# Mutations in a nanobody against a DUF2480 family protein

The starting design is a nanobody modelled against a DUF2480 family protein from Calditrichota, with all three CDR loops on the target.

Target sequence: MRAILLCLRESVMSETRTMAPPIIVDITDFLEGGILREKAFREKLGQMDWEQFRDRKVIIKGCDKVPVPTWAYLMLAAHLAPYAKRLFWGEPCSAVPIYVRKD

Starting nanobody: DVQLVESGGGLVQPGGSLRLSCAASGFTISLYAMGWFRQAPGKEREFIGAIRWSRDITFYAVSVKGRFTISRDNSKNTLYLQMNSLRPEDTAVYYCAALFGSFGTGLPDAKYWGQGTLVTVSS

Numbering is sequential along each chain and follows no antibody scheme. CDR1 lies against target Gln47 and Asp49, while CDR2 meets the acidic Asp26 and Asp29 and the nonpolar Phe30 and Met48. CDR3 runs beside the target strand from Ile23 to Asp26 and reaches Gln52 and Arg56.

All structures and outcomes here are computed, not measured. Each mutant is built from and compared with the best design so far, and its mutations are kept only where stated.

## S102N

With S102N, the binder is predicted to bind the target less avidly. In CDR3, Ser102 pairs its backbone with that of target Ile24 and hydrogen-bonds to Asp29 and the Asp26 backbone. The mutant cannot be placed reliably, perhaps because asparagine is too large for this close approach.

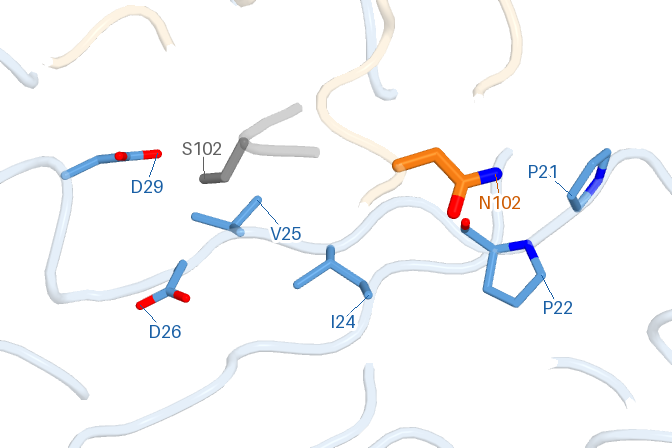
S102N laid onto the earlier pose near target Ile24, Asp26 and Asp29, with the old side chain gray, the new one orange and target residues blue. These views use one predicted model apiece and draw its polar contacts as dashes; the text follows the consensus of the predictions, so the two can differ.

## R55G+I57S

Given R55G+I57S, the mutant is expected to fall short of the starting design in binding. In CDR2, Arg55 hydrogen-bonds to the backbone of target Thr28, whereas Ile57 has no lasting contact. The new pose is uncertain, but glycine may both forfeit that bond and slacken the loop.

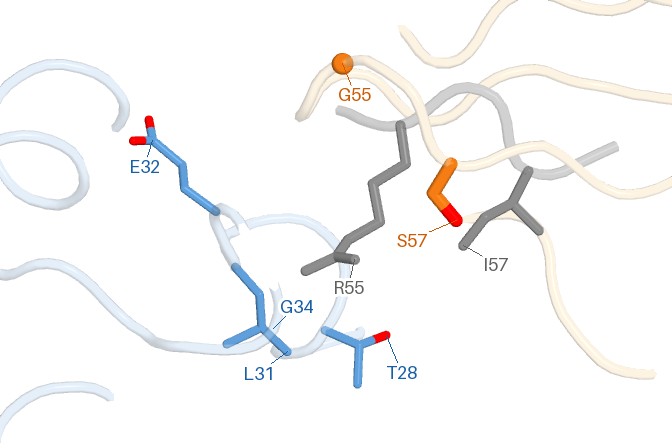
R55G+I57S beside target Thr28, Leu31, Glu32 and Gly34.

## R52G

For R52G, the computed result is a loss of binding. Arg52 of CDR2 forms salt bridges with target Asp26 and Asp29 and a hydrogen bond with target Thr28. No dependable pose emerges for glycine, which has no side chain to offer this acidic patch.

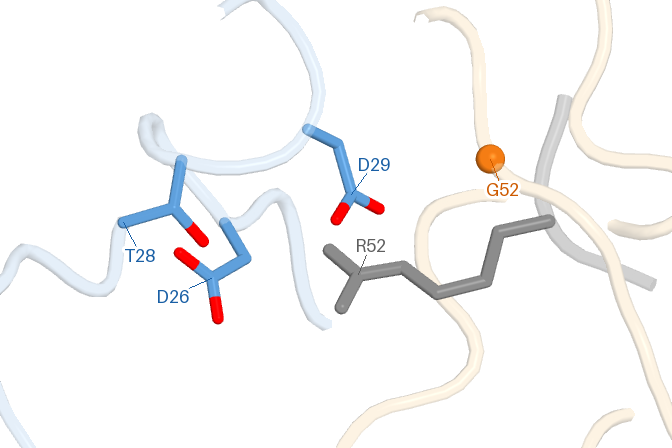
R52G facing target Asp26, Thr28 and Asp29.

## I29F+F100R

The modelled grip of the I29F+F100R mutant tightens greatly, and both mutations are carried forward. Binder position 29, in CDR1, has no persistent target contact before or after. In CDR3, Phe100 rests against target Ile23, Gln52 and Arg56; Arg100 keeps the Ile23 contact and hydrogen-bonds to the Gln52 backbone, despite the like charge of Arg56 nearby.

Elsewhere, binder Thr28 gains a hydrogen bond to the target Gln47 backbone, and binder Leu31 reaches Lys44 and Met48. Binder Ser54 loses its bond to the Asp29 backbone, and Lys111 its salt bridge with Asp49. Phe29 may reseat CDR1 from within, but neither mutation can be credited alone.

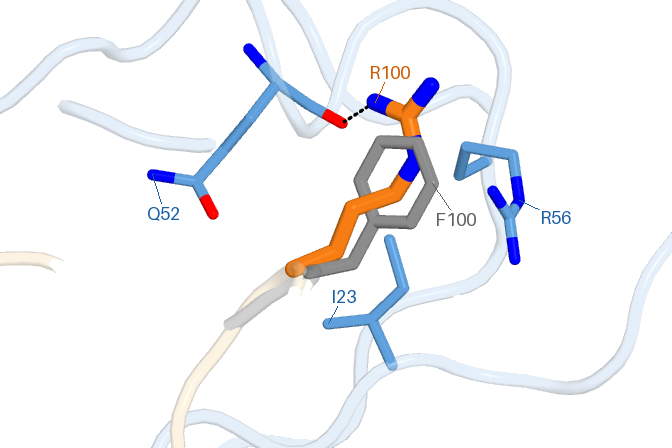
F100R among target Ile23, Gln52 and Arg56.

## Y32H

With Y32H, the binder is expected to hold the target less avidly. Tyr32 of CDR1 hydrogen-bonds to target Asp49 and lies against both it and Gln52. Histidine only grazes them, probably because it lacks the reach of tyrosine and its hydroxyl.

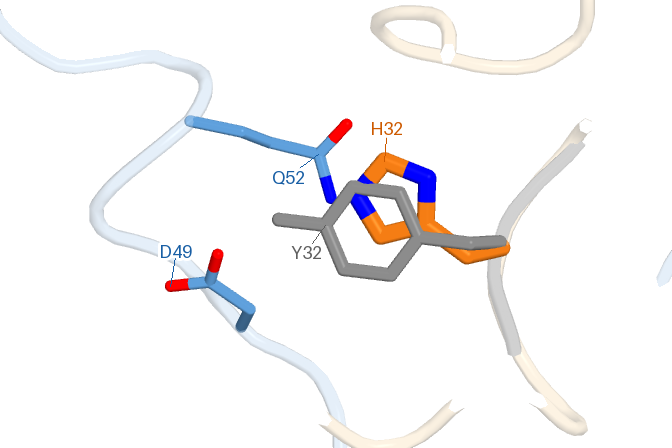
Y32H next to target Asp49 and Gln52.

## W53V

Given W53V, predicted binding falls far short of the best design so far. Trp53 of CDR2 covers target Asp29, Phe30 and Met48, whereas valine reaches only Asp29. Binder Ser54 gains a hydrogen bond to the target Thr28 backbone, and the binder's own Thr28 loses its bond to Gln47. Uncovering the nonpolar patch is probably the main cost.

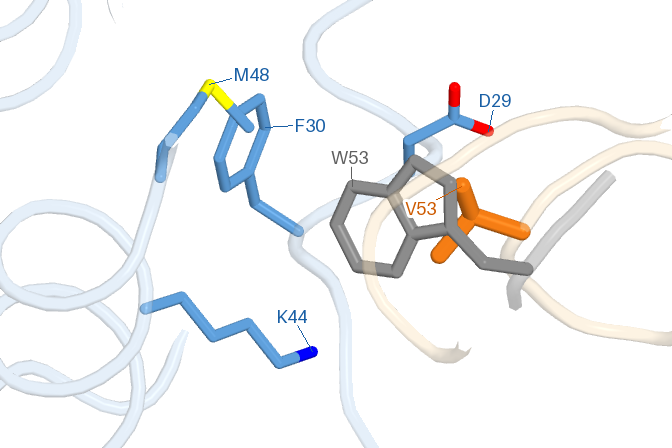
W53V with target Asp29, Phe30, Lys44 and Met48.

## W53E

For W53E, the result is a large predicted loss of binding, and the complex is poorly defined. Glutamate lacks the broad ring that meets target Phe30 and Met48, and its charge would plausibly repel Asp29.

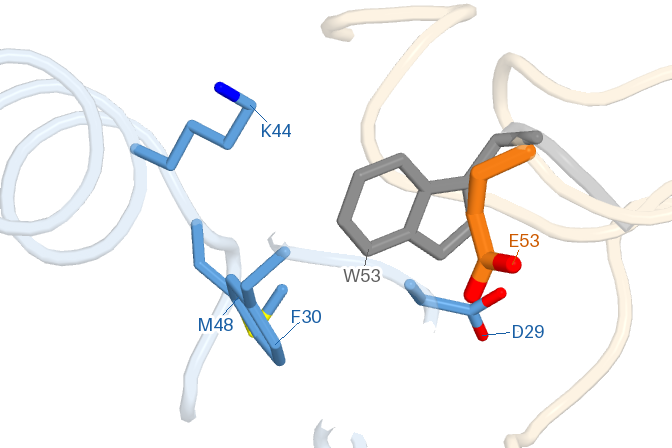
W53E laid onto the earlier pose, near target Asp29, Phe30 and Met48.

## G101S

The computed grip of the G101S mutant loosens sharply. Gly101 of CDR3 hydrogen-bonds through its backbone to target Gln52. Serine gives no trustworthy pose; its side chain may crowd the interface or disfavor a backbone shape that glycine adopts easily.

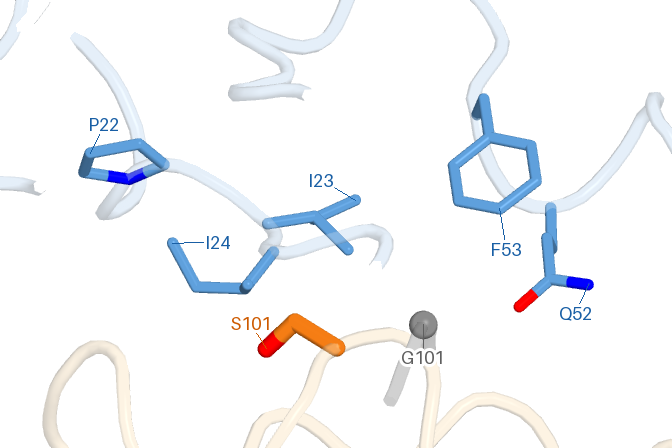
G101S superposed on the earlier pose, beside target Ile23, Ile24, Gln52 and Phe53.

## S102A+L107T

With S102A+L107T, the binder is predicted to bind far less avidly, and its placement is uncertain. Alanine removes the Ser102 hydroxyl from beside target Asp26 and Asp29, while binder Leu107 only brushes Pro21 to begin with. Lost hydrogen bonding seems the likelier cause, although the two effects are not separated.

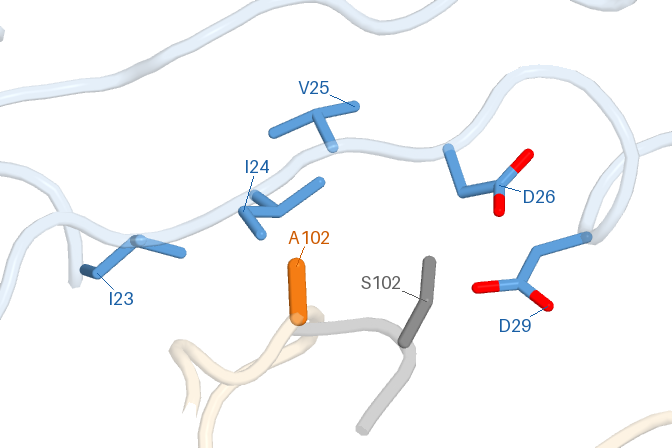
S102A alongside target Ile23 to Asp26 and Asp29.

## R52Y

Given R52Y, the mutant is expected to trail the best design so far by a wide margin, and it finds no settled pose. Tyrosine offers bulk and a hydroxyl but cannot reproduce the salt bridges to target Asp26 and Asp29. Together with R52G, this suggests that positive charge matters here.

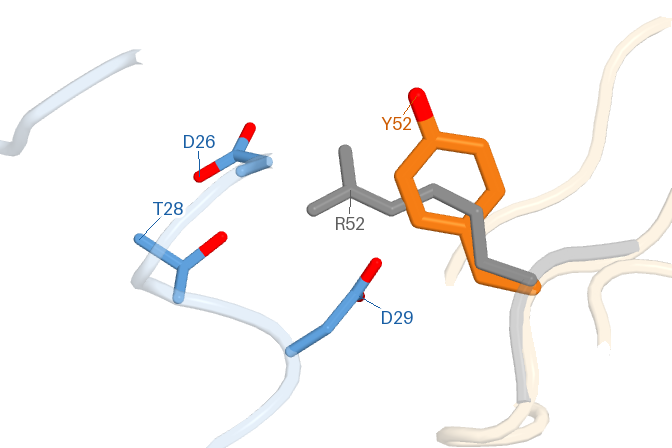
R52Y laid onto the earlier pose, facing target Asp26, Thr28 and Asp29.

## R100W

For R100W, the calculation returns a large loss of binding, with no reliable pose. Arg100 lies on target Ile23 and bonds to the Gln52 backbone, an arrangement that a wide, rigid indole may be unable to fit.

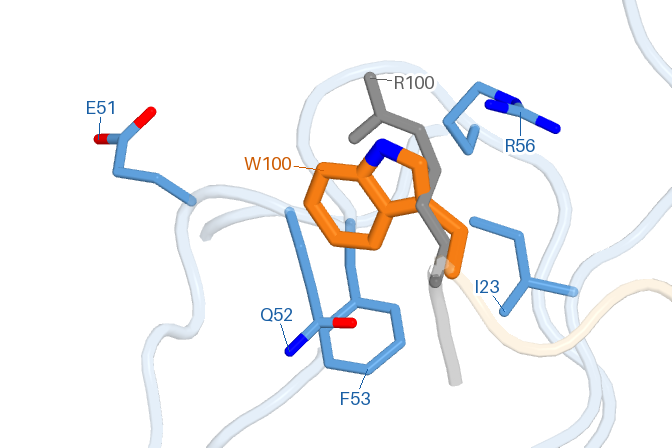
R100W superposed on the earlier pose, among target Ile23, Gln52 and Arg56.

## R52Q+R100G

The predicted grip of the R52Q+R100G mutant loosens greatly, leaving its position unresolved. Neutral glutamine cannot form salt bridges with target Asp26 and Asp29, and glycine has no side chain to lay on Ile23. Either loss, or both, could be responsible.

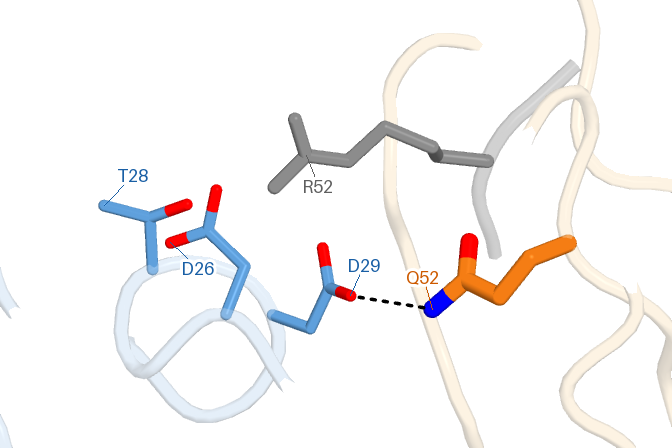
R52Q opposite target Asp26, Thr28 and Asp29.

## S102L

With S102L, the binder is expected to bind much less avidly, and no clear pose is found. Leucine is bulkier than serine and has no hydroxyl for target Asp29 or the Asp26 backbone. Since polar asparagine also loses ground, polarity alone seems insufficient here.

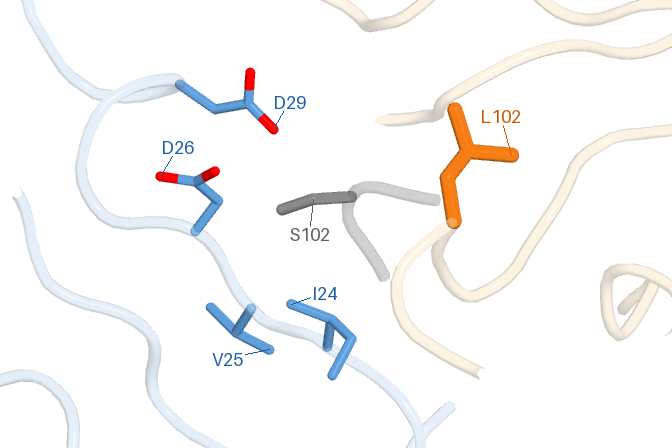
S102L laid onto the earlier pose, by target Ile24, Val25, Asp26 and Asp29.

## I57S

Given I57S, the mutant is expected to surpass the best design so far in binding, and the mutation is kept. Neither residue at this CDR2 position steadily touches the target, so contacts do not explain the gain. It does point to R55G as the liability in R55G+I57S, though that mutant has a different parent.

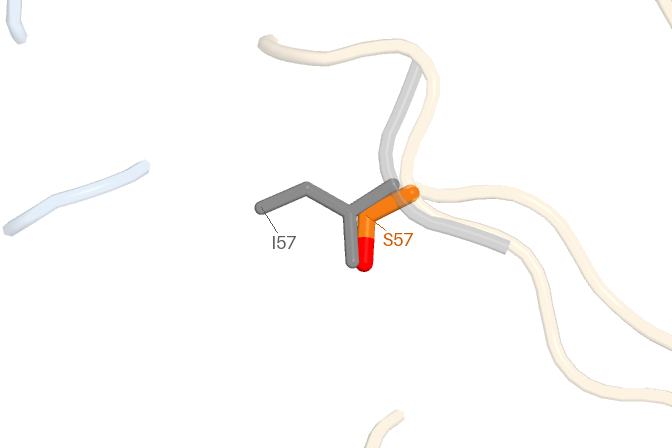
I57S, with no target residue close enough to be drawn.

## R100H

For R100H, the predicted result is a loss of binding. Histidine sits against target Ile23 and Gln52 but lacks arginine's hydrogen bond to the Gln52 backbone. That bond may be worth more than relief from the like charge of Arg56.

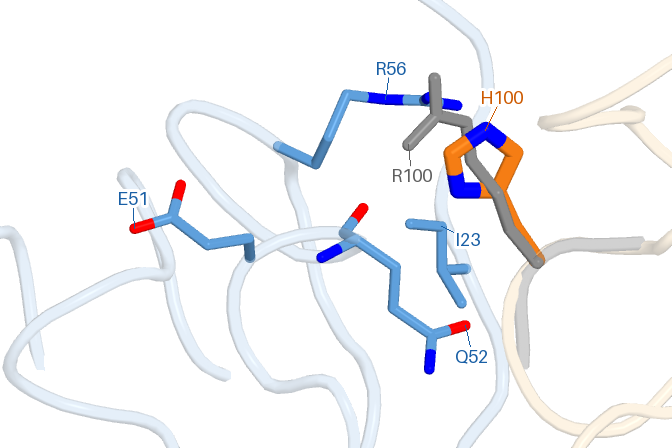
R100H with target Ile23, Glu51, Gln52 and Arg56.

## Y32H+W53H

The modelled grip of the Y32H+W53H mutant loosens severely, and its pose is in doubt. Beforehand, binder Tyr32 bonds to target Asp49, and Trp53 bonds to the Asp29 backbone while covering Phe30 and Met48. The smaller rings probably serve neither site well, in line with the earlier losses at both positions.

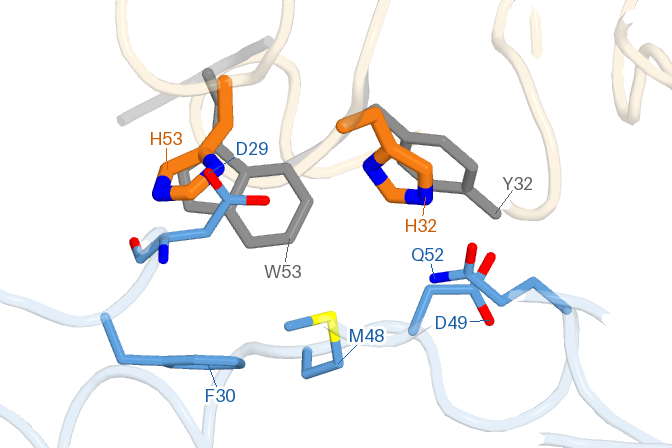
Y32H+W53H laid onto the earlier pose, near target Asp29, Phe30, Met48, Asp49 and Gln52.

## S102V+L107Y

With S102V+L107Y, predicted binding is far weaker, and no dependable complex results. Valine puts a branched, nonpolar group where serine bonds to target Asp26 and Asp29. Binder Leu107 has no lasting contact at this stage, which makes valine the likelier cause, though the added tyrosine could also interfere.

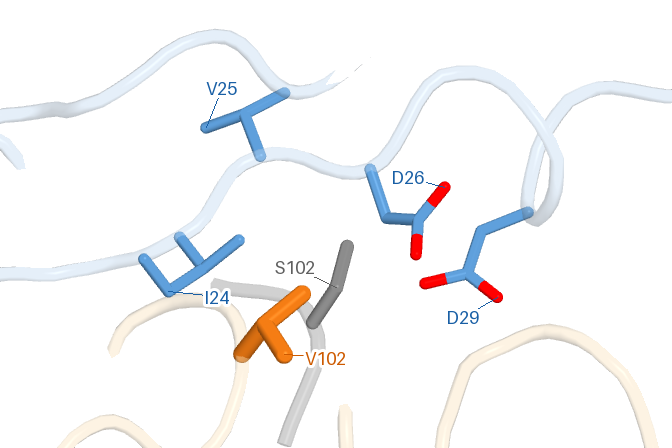
S102V beside target Ile24, Val25, Asp26 and Asp29.

## P108E

Given P108E, the mutant is expected to outdo the best design so far in binding, and the mutation is retained. Pro108 of CDR3 makes no steady contact, whereas Glu108 rests on target Pro21 and hydrogen-bonds through its backbone to Arg56. Binder Ser102 gains a further bond to the Ile24 backbone, and Phe103 settles against target Ile4 and Ile24. Removing proline's constraint may let the loop fit more closely.

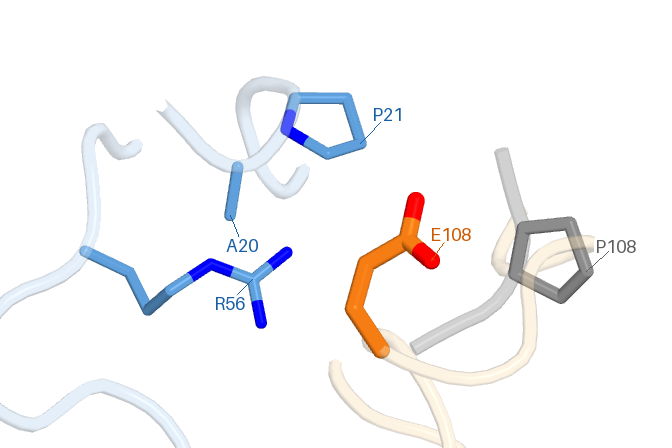
P108E near target Ala20, Pro21 and Arg56, with the old binder laid onto the new pose.

## I29F+I57S+F100R+P108E

The best design overall combines these four mutations. It is predicted to bind far better than the starting design, and its interface is modelled with confidence.

Final nanobody: DVQLVESGGGLVQPGGSLRLSCAASGFTFSLYAMGWFRQAPGKEREFIGAIRWSRDSTFYAVSVKGRFTISRDNSKNTLYLQMNSLRPEDTAVYYCAALRGSFGTGLEDAKYWGQGTLVTVSS

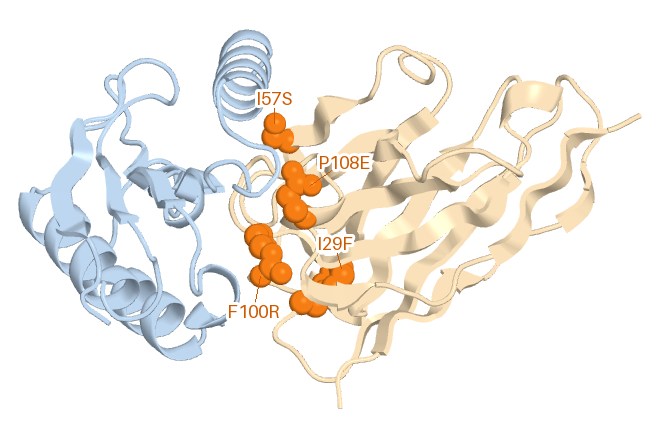
The whole final complex, with the target pale blue, the binder pale orange and side chains that differ from the start as orange spheres.

## What the predictions favor

In the binder's CDR1 and CDR2, the predictions favor positively charged Arg52 against target Asp26 and Asp29, the broad ring of Trp53 over Phe30 and Met48, and Tyr32 reaching Asp49. In CDR3, they favor the long hydrogen-bond donor Arg100 by target Gln52, followed by Gly101 and the small, hydroxyl-bearing Ser102 along the strand. Glutamate is preferred to proline at binder position 108 and serine to isoleucine at 57, while Phe29 is retained without a separate test.

The changes to avoid are removing the charge at binder position 52, shrinking the aromatic residues at 32 or 53, placing an acid at 53, putting histidine or tryptophan at 100, and adding bulk at 101 or 102.